# Side-chain swaps in a nanobody designed against nitrogen regulatory protein P-II

The target was bacterial nitrogen regulatory protein P-II.

Target sequence: MKEVKAYLKKHKVDAVVFALSKITALTGLSVVEVKGFGRGRGKTAGARIGAFEERLFDAPSIKLEVVCRDELVEEIISTIVAHAHTGLRSDGKIYVSHVENAVRISTGERGEDAV

Starting nanobody, numbered sequentially along the chain: QVQLQESGGGLVQPGGSLRLSCAASGFYFRIANMYWVRQAPEKGLEWVSTIEGIKDPTYYKDSVKGRFTVSRDNAKNTLYLQMNSLKPEDAAQYYCAKGSNRIYFGGPPPMNIDYRGQGTQVTVSS

Predicted starting complex, target first:
Amino acid sequence: MKEVKAYLKKHKVDAVVFALSKITALTGLSVVEVKGFGRGRGKTAGARIGAFEERLFDAPSIKLEVVCRDELVEEIISTIVAHAHTGLRSDGKIYVSHVENAVRISTGERGEDAV
Amino acid sequence: QVQLQESGGGLVQPGGSLRLSCAASGFYFRIANMYWVRQAPEKGLEWVSTIEGIKDPTYYKDSVKGRFTVSRDNAKNTLYLQMNSLKPEDAAQYYCAKGSNRIYFGGPPPMNIDYRGQGTQVTVSS
Repeated sequence: MKEVKAYLKKHKVDAVVFALSKITALTGLSVVEVKGFGRGRGKTAGARIGAFEERLFDAPSIKLEVVCRDELVEEIISTIVAHAHTGLRSDGKIYVSHVENAVRISTGERGEDAV
Repeated sequence: QVQLQESGGGLVQPGGSLRLSCAASGFYFRIANMYWVRQAPEKGLEWVSTIEGIKDPTYYKDSVKGRFTVSRDNAKNTLYLQMNSLKPEDAAQYYCAKGSNRIYFGGPPPMNIDYRGQGTQVTVSS
């Protein structure tokens, strides 16, 4: 099993979620609003962004989390990229990690059946 | 700091209408599943309606289907319940509730209430 984490711009979330909903093997996903801070973003001279200007900066601020079978990972990545792309900087990032186990609390189901 | 504040309850005659509002703050409203639930005296909490985040699909308890309409205004962070053709059985304390941020594909989500407001009373009398 894998977890796919995607950091997206807010205005791309609807299109991405709608496209992912067409992948019949997916049961759902989780969506969380996030705020990111990094030191490398403004290292060039004059490239500082203050707290007020953060409201004008279209940075990724939504995290999607999807747990799926290994064979779905490439389809999920391709779908997210296709619907989140603007061609500009800060379109977002996708991370893939291994999920060692899953348990559905209500039934005690384990592994891929718990997803 | 999740805050939910219901309003718009009151006394109506059978067949009357009310519009409930729920002001929300402290979370990203657009992505949240939102619910209307109600509690009549000596009864447990009863699910009434769901509106999902993002795509805004709506779901209703069978006994209110066709009479009640749930909606949301994401610009105002406000959830609404339009209640028409009210019956004595609809009398209850109505609560606005926030669910988890999980989006379910292929059907109504299981109701999972993280937070609810204080409620607003709906009374139906002849």

All structures and binding outcomes described here were predicted by computation, and none was measured.

## Asn112Asp

On a quick pass, Asn112Asp seemed to help predicted binding. Neither Asn nor Asp at this position in the binder's CDR3 made a lasting contact with the target, so the contacts did not explain the benefit of the added negative charge. The variant became the working design.

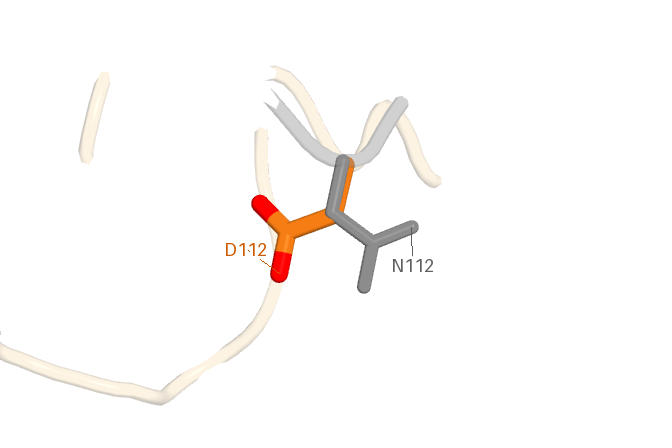
Asn112Asp, with the old side chain in gray and the new one in orange; target residues, blue in the close-ups, were too distant to be drawn here. These views use one predicted model apiece and draw its polar contacts as dashes; a bond that most other predictions lack is treated as absent in the text.

## Asn101Gly and Arg102Leu

The variant with Asn101Gly and Arg102Leu showed much poorer predicted binding. In the working design, these CDR3 residues lay along a target strand: Asn101 formed a backbone hydrogen bond with target Val31, and Arg102 rested against target Gly28 and Leu29. The variant could not be placed reliably on the target and was dropped. Glycine can form the same backbone bond but may have loosened the loop, although the effects of the two swaps could not be separated.

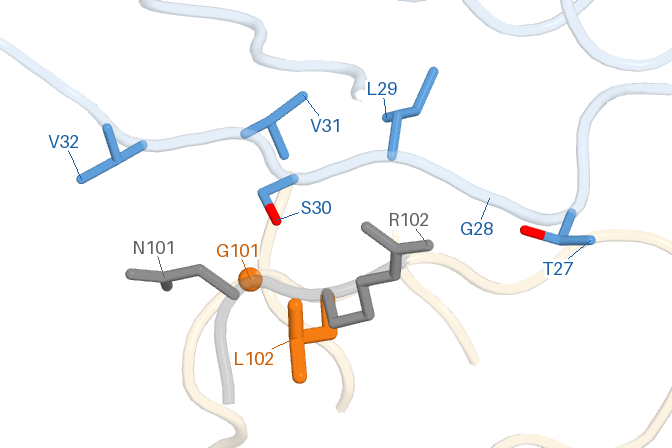
Asn101Gly and Arg102Leu beside target residues Thr27 to Val32.

## Lys55Phe

Lys55Phe appeared to impair modelled binding to the target. In CDR2, Lys55 had leaned on target Phe18, whereas Phe55 also reached Val17 and Ser21 of the same helix. Meanwhile, binder Ile103 lost its packing against target Val17 and Val31. The wider contact in CDR2 may therefore have come at the expense of CDR3, and the working design was left unchanged.

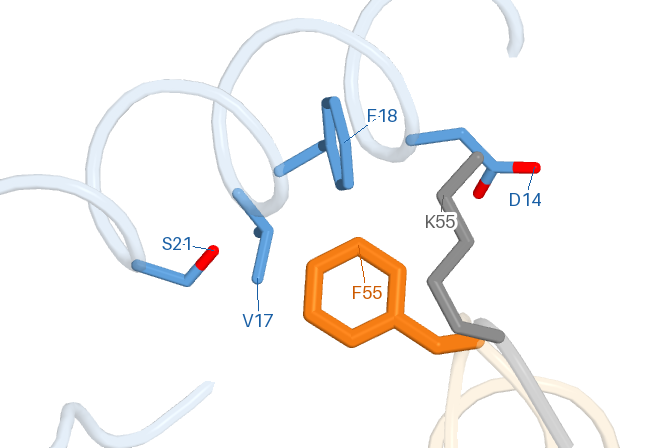
Lys55Phe with target Asp14, Val17, Phe18 and Ser21.

## Arg102Ala and Ile103Val

The predicted effect of Arg102Ala with Ile103Val was much weaker binding. Binder Arg102 had covered target Gly28 and Leu29, while Ile103 had nestled against target Val17, Leu29 and Val31 and bonded to the Leu29 backbone. Both swaps shortened side chains, plausibly removing packing that held CDR3 against the strand. No dependable bound arrangement emerged, and the pair was discarded.

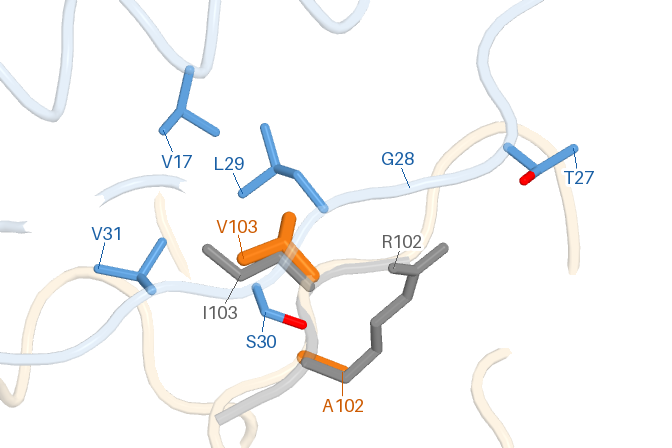
Arg102Ala and Ile103Val with target Val17 and Thr27 to Val31.

## Ile103Tyr

Taken on its own, Ile103Tyr appeared to strongly disfavor binding in the prediction. Binder Ile103 had occupied a hydrophobic patch between the target's helix (Val17) and strand (Leu29 and Val31). Tyrosine was probably too bulky or too polar for that space, though the modelled complex was too uncertain to show its contacts. Ile103 was retained.

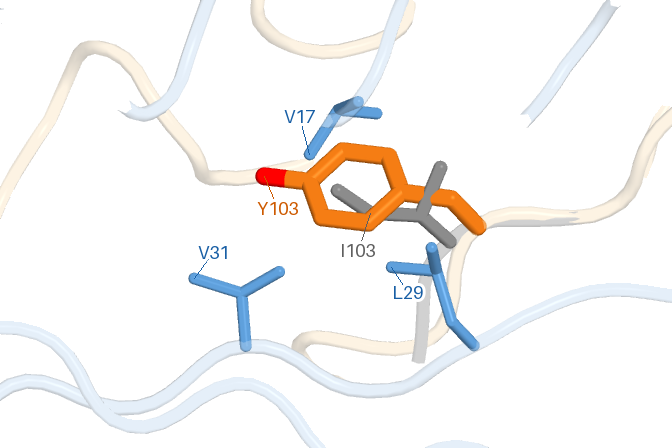
Ile103Tyr with target Val17, Leu29 and Val31.

## Ile54Trp

The Ile54Trp variant, set against the working design, was a weaker predicted binder. Ile54 in CDR2 had sat against Asp14 and Val17 of the target helix. With tryptophan there, the nanobody had no well-defined position on the target, suggesting that the large indole did not fit where a compact aliphatic group had. The swap was not kept.

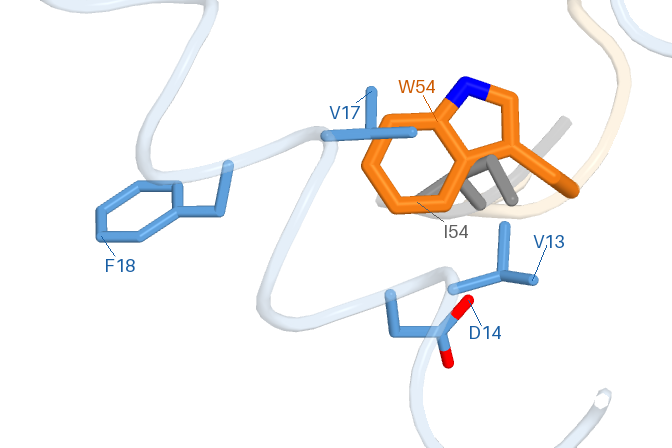
Ile54Trp with target Val13, Asp14, Val17 and Phe18.

## Ile103Trp and Phe105Leu

At first look, Ile103Trp with Phe105Leu seemed to hurt predicted binding severely. Binder Phe105 had lain among target Leu20, Ser21 and Leu26 to Leu29, with a backbone hydrogen bond to Thr27. Leucine may have underfilled that site, and tryptophan may have crowded the neighboring patch that held binder Ile103. The variant gave no trustworthy complex from which to judge either explanation, and it was set aside.

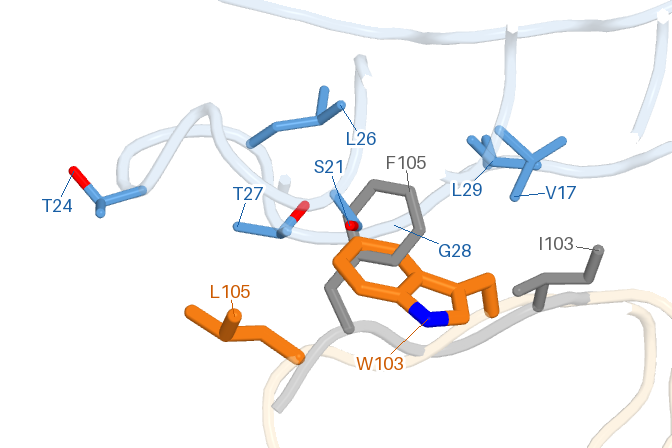
Ile103Trp and Phe105Leu with target Val17, Ser21, Thr24 and Leu26 to Leu29.

## Arg102Gly

The Arg102Gly variant showed far poorer computed binding. The swap removed the binder side chain that had lain over target Gly28 and Leu29, and the nanobody's placement became uncertain. Lost packing was a likely cause, perhaps compounded by flexibility between binder Asn101 and Ile103, whose backbones had paired with the target strand. Arg102 stayed.

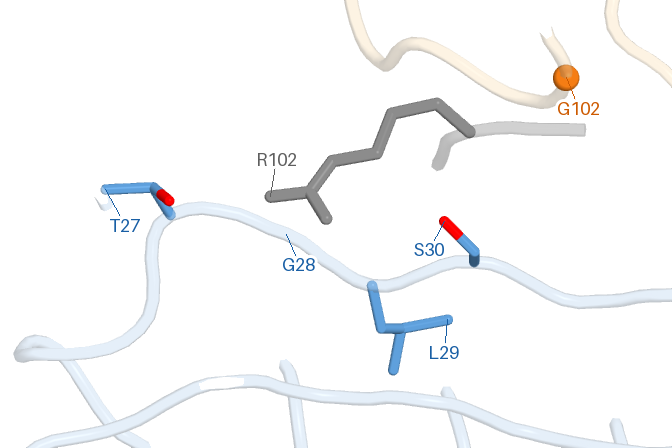
Arg102Gly, laid onto the earlier design's pose, with target Thr27 to Ser30.

## Lys55Leu and Arg102Gly

Lys55Leu with Arg102Gly appeared to impair predicted binding to the target. Binder Gly102 only grazed target Leu29. Binder Leu55, however, kept the contact with target Phe18 and added Val17, and binder Ile54 gained a contact with target Val31. The loss was smaller than with Arg102Gly alone, suggesting that hydrophobic packing in CDR2 partly compensated for the missing arginine. Neither swap was carried forward.

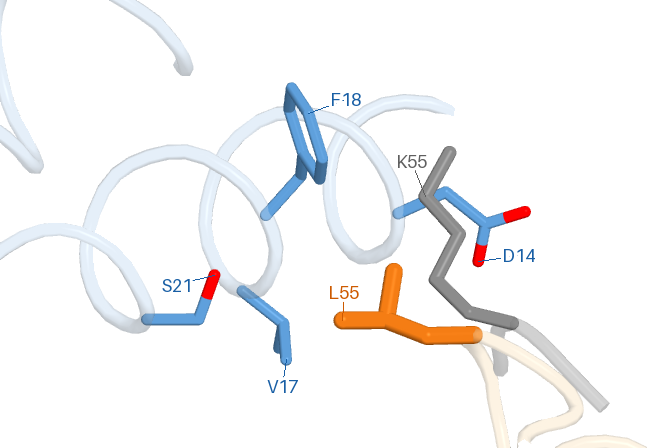
Lys55Leu with target Asp14, Val17, Phe18 and Ser21.

## Lys55Phe and Pro57Asp

The expected effect of Lys55Phe with Pro57Asp was stronger binding. Binder Phe55 again spread from target Phe18 to Val17 and Ser21, and binder Ile103 again lost its packing on target Val17 and Val31. This time, binder Ile54 also reached target Phe18.

Because Lys55Phe alone had been unfavorable in the same background, Pro57Asp made the difference, at least alongside Phe55. Neither Pro57 nor Asp57 touched the target consistently, so the effect was presumably indirect, perhaps because CDR2 could settle against the helix once freed of the rigid proline. Both swaps entered the working design.

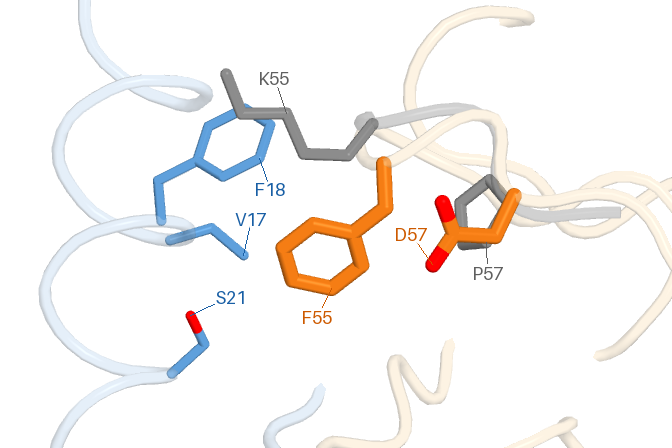
Lys55Phe and Pro57Asp with target Val17, Phe18 and Ser21.

## Ile54Leu

Taken on its own, Ile54Leu appeared to disfavor modelled binding. Binder Ile54 had touched target Asp14, Val17 and Phe18, whereas Leu54 touched Val13 and Val17. Elsewhere in the binder, Phe55 exchanged target Ser21 for Asp14, Phe105 gained target Val17, and Asn101 lost target Val32. As the two isomers are similarly hydrophobic, the helix seemed to prefer the β-branched shape of isoleucine, which was retained.

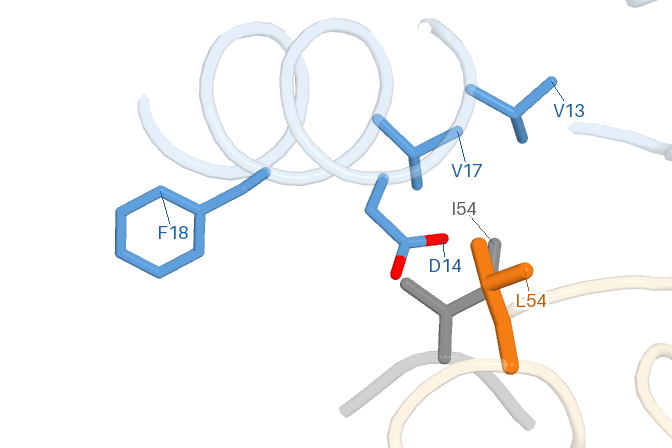
Ile54Leu with target Val13, Asp14, Val17 and Phe18.

## Arg102Ala

The Arg102Ala variant, set against the working design, was predicted to be a much weaker binder. At this stage, binder Arg102 hydrogen-bonded to target Thr27 as well as lying against Gly28 and Leu29. The alanine variant yielded no credible binding geometry and was rejected. Since alanine lacks glycine's unusual flexibility, the result pointed to a need for the arginine side chain itself.

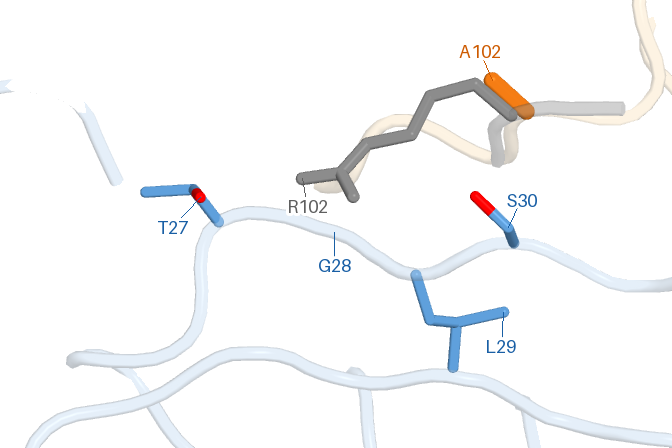
Arg102Ala with target Thr27 to Ser30.

## Met111Lys and Asp114Glu

On a quick pass, Met111Lys with Asp114Glu seemed binding-neutral in the prediction. Neither CDR3 position engaged the target steadily before or after the swaps, which was consistent with the lack of a net effect. The working design kept Met111 and Asp114.

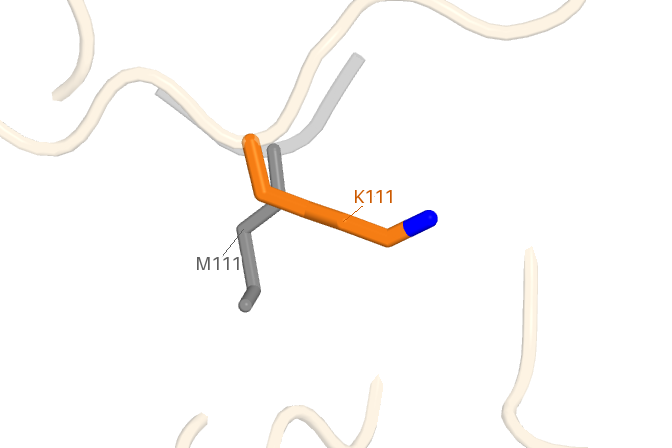
Met111Lys, with no target residue near enough to be drawn.

## Phe55Tyr

The Phe55Tyr variant showed much poorer predicted binding. Binder Tyr55 met the same target residues as Phe55, namely Val17, Phe18 and Ser21. However, binder Ile54 lost target Phe18, and binder Ile31 and Asn101 both lost target Val32. The added hydroxyl may have been costly to bury against this largely hydrophobic surface, or may have nudged the nanobody out of position. Phe55 was kept.

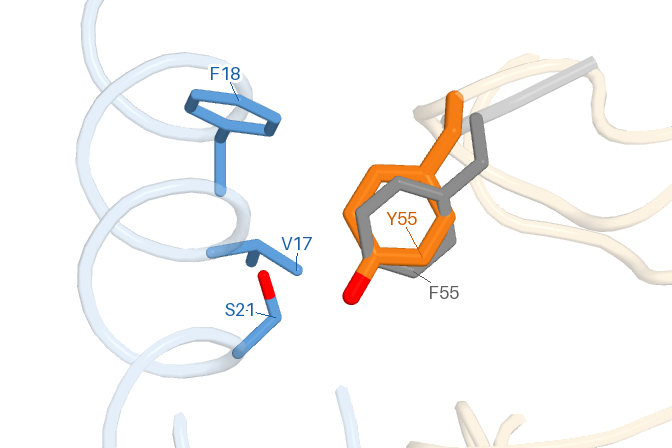
Phe55Tyr with target Val17, Phe18 and Ser21.

## Arg102Lys

Arg102Lys appeared to impair computed binding to the target. Binder Lys102 lacked the hydrogen bond to target Thr27 and only brushed Gly28, Leu29 and Ser30, although binder Phe105 gained a contact with target Val17. The penalty was milder than with alanine or glycine. A long, positively charged side chain thus seemed to replace part of what arginine supplied, but not the bonding and packing of its flat guanidinium group. The swap was not adopted.

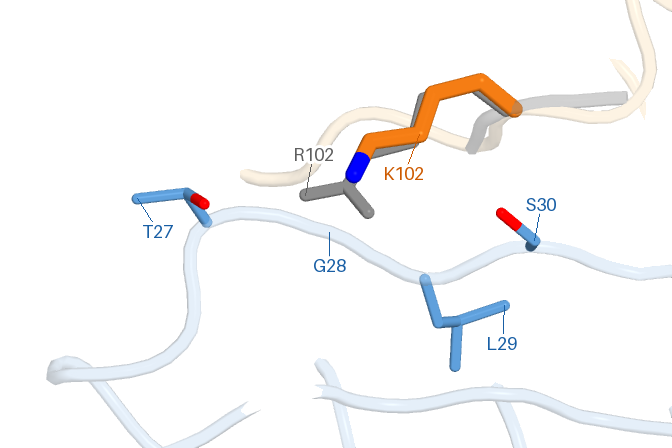
Arg102Lys with target Thr27 to Ser30.

## Glu52Gln and Ser100Gly

The predicted effect of Glu52Gln with Ser100Gly was stronger binding. Neither position 52 in CDR2 nor position 100 in CDR3 held a persistent target contact in either form, but binder Ile103 regained its packing against target Val31. Removing a charge or freeing the backbone may have helped the loops seat, though neither swap was tested alone. Both were carried forward.

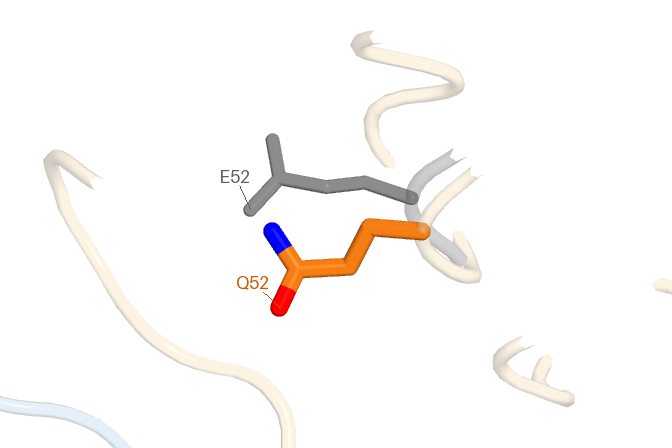
Glu52Gln, with no target residue close enough to be shown.

## The design with Glu52Gln, Lys55Phe, Pro57Asp, Ser100Gly and Asn112Asp

The best design combined these five swaps. It was predicted to bind far better than the starting nanobody, and its interface was modelled with moderate confidence.

Final sequence: QVQLQESGGGLVQPGGSLRLSCAASGFYFRIANMYWVRQAPEKGLEWVSTIQGIFDDTYYKDSVKGRFTVSRDNAKNTLYLQMNSLKPEDAAQYYCAKGGNRIYFGGPPPMDIDYRGQGTQVTVSS

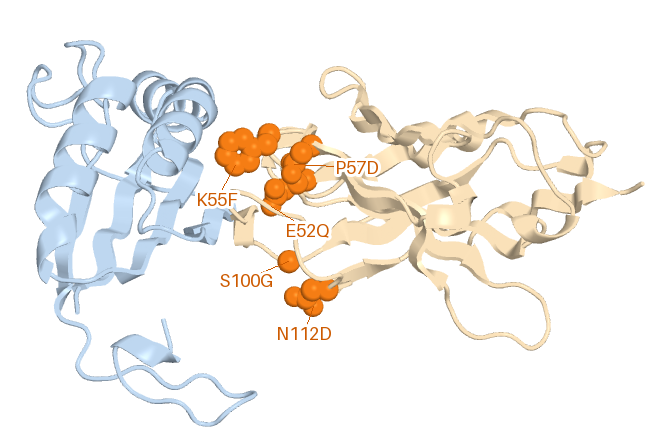
The whole final complex, with the target in pale blue, the binder in pale orange and the side chains that differ from the start as orange spheres.

The predictions favored a CDR3 that paired its backbone with the target, through binder Asn101, Ile103 and Phe105 to target Val31, Leu29 and Thr27, respectively. The preferred side chains were arginine at 102, able to reach target Thr27, and compact, hydrophobic isoleucine at 103. Binder Phe105 filled the site beside target Leu20 and Leu26, though it was never swapped alone. In CDR1, Tyr28 lay against target Lys10, Glu33 and Ile62, Arg30 formed a salt bridge with target Asp14, and Ile31 touched target Val31 and Val32; none was varied.

Against the target helix, the predictions favored β-branched isoleucine at binder position 54 and phenylalanine at 55, the latter only when accompanied by Asp57. They disfavored shortening Arg102, placing large aromatics at 54 or 103, moving the branch at 54, and adding a hydroxyl to Phe55. Every predicted gain included a swap at a position without steady target contact, which argued for preserving the core contacts while tuning the loop residues around them.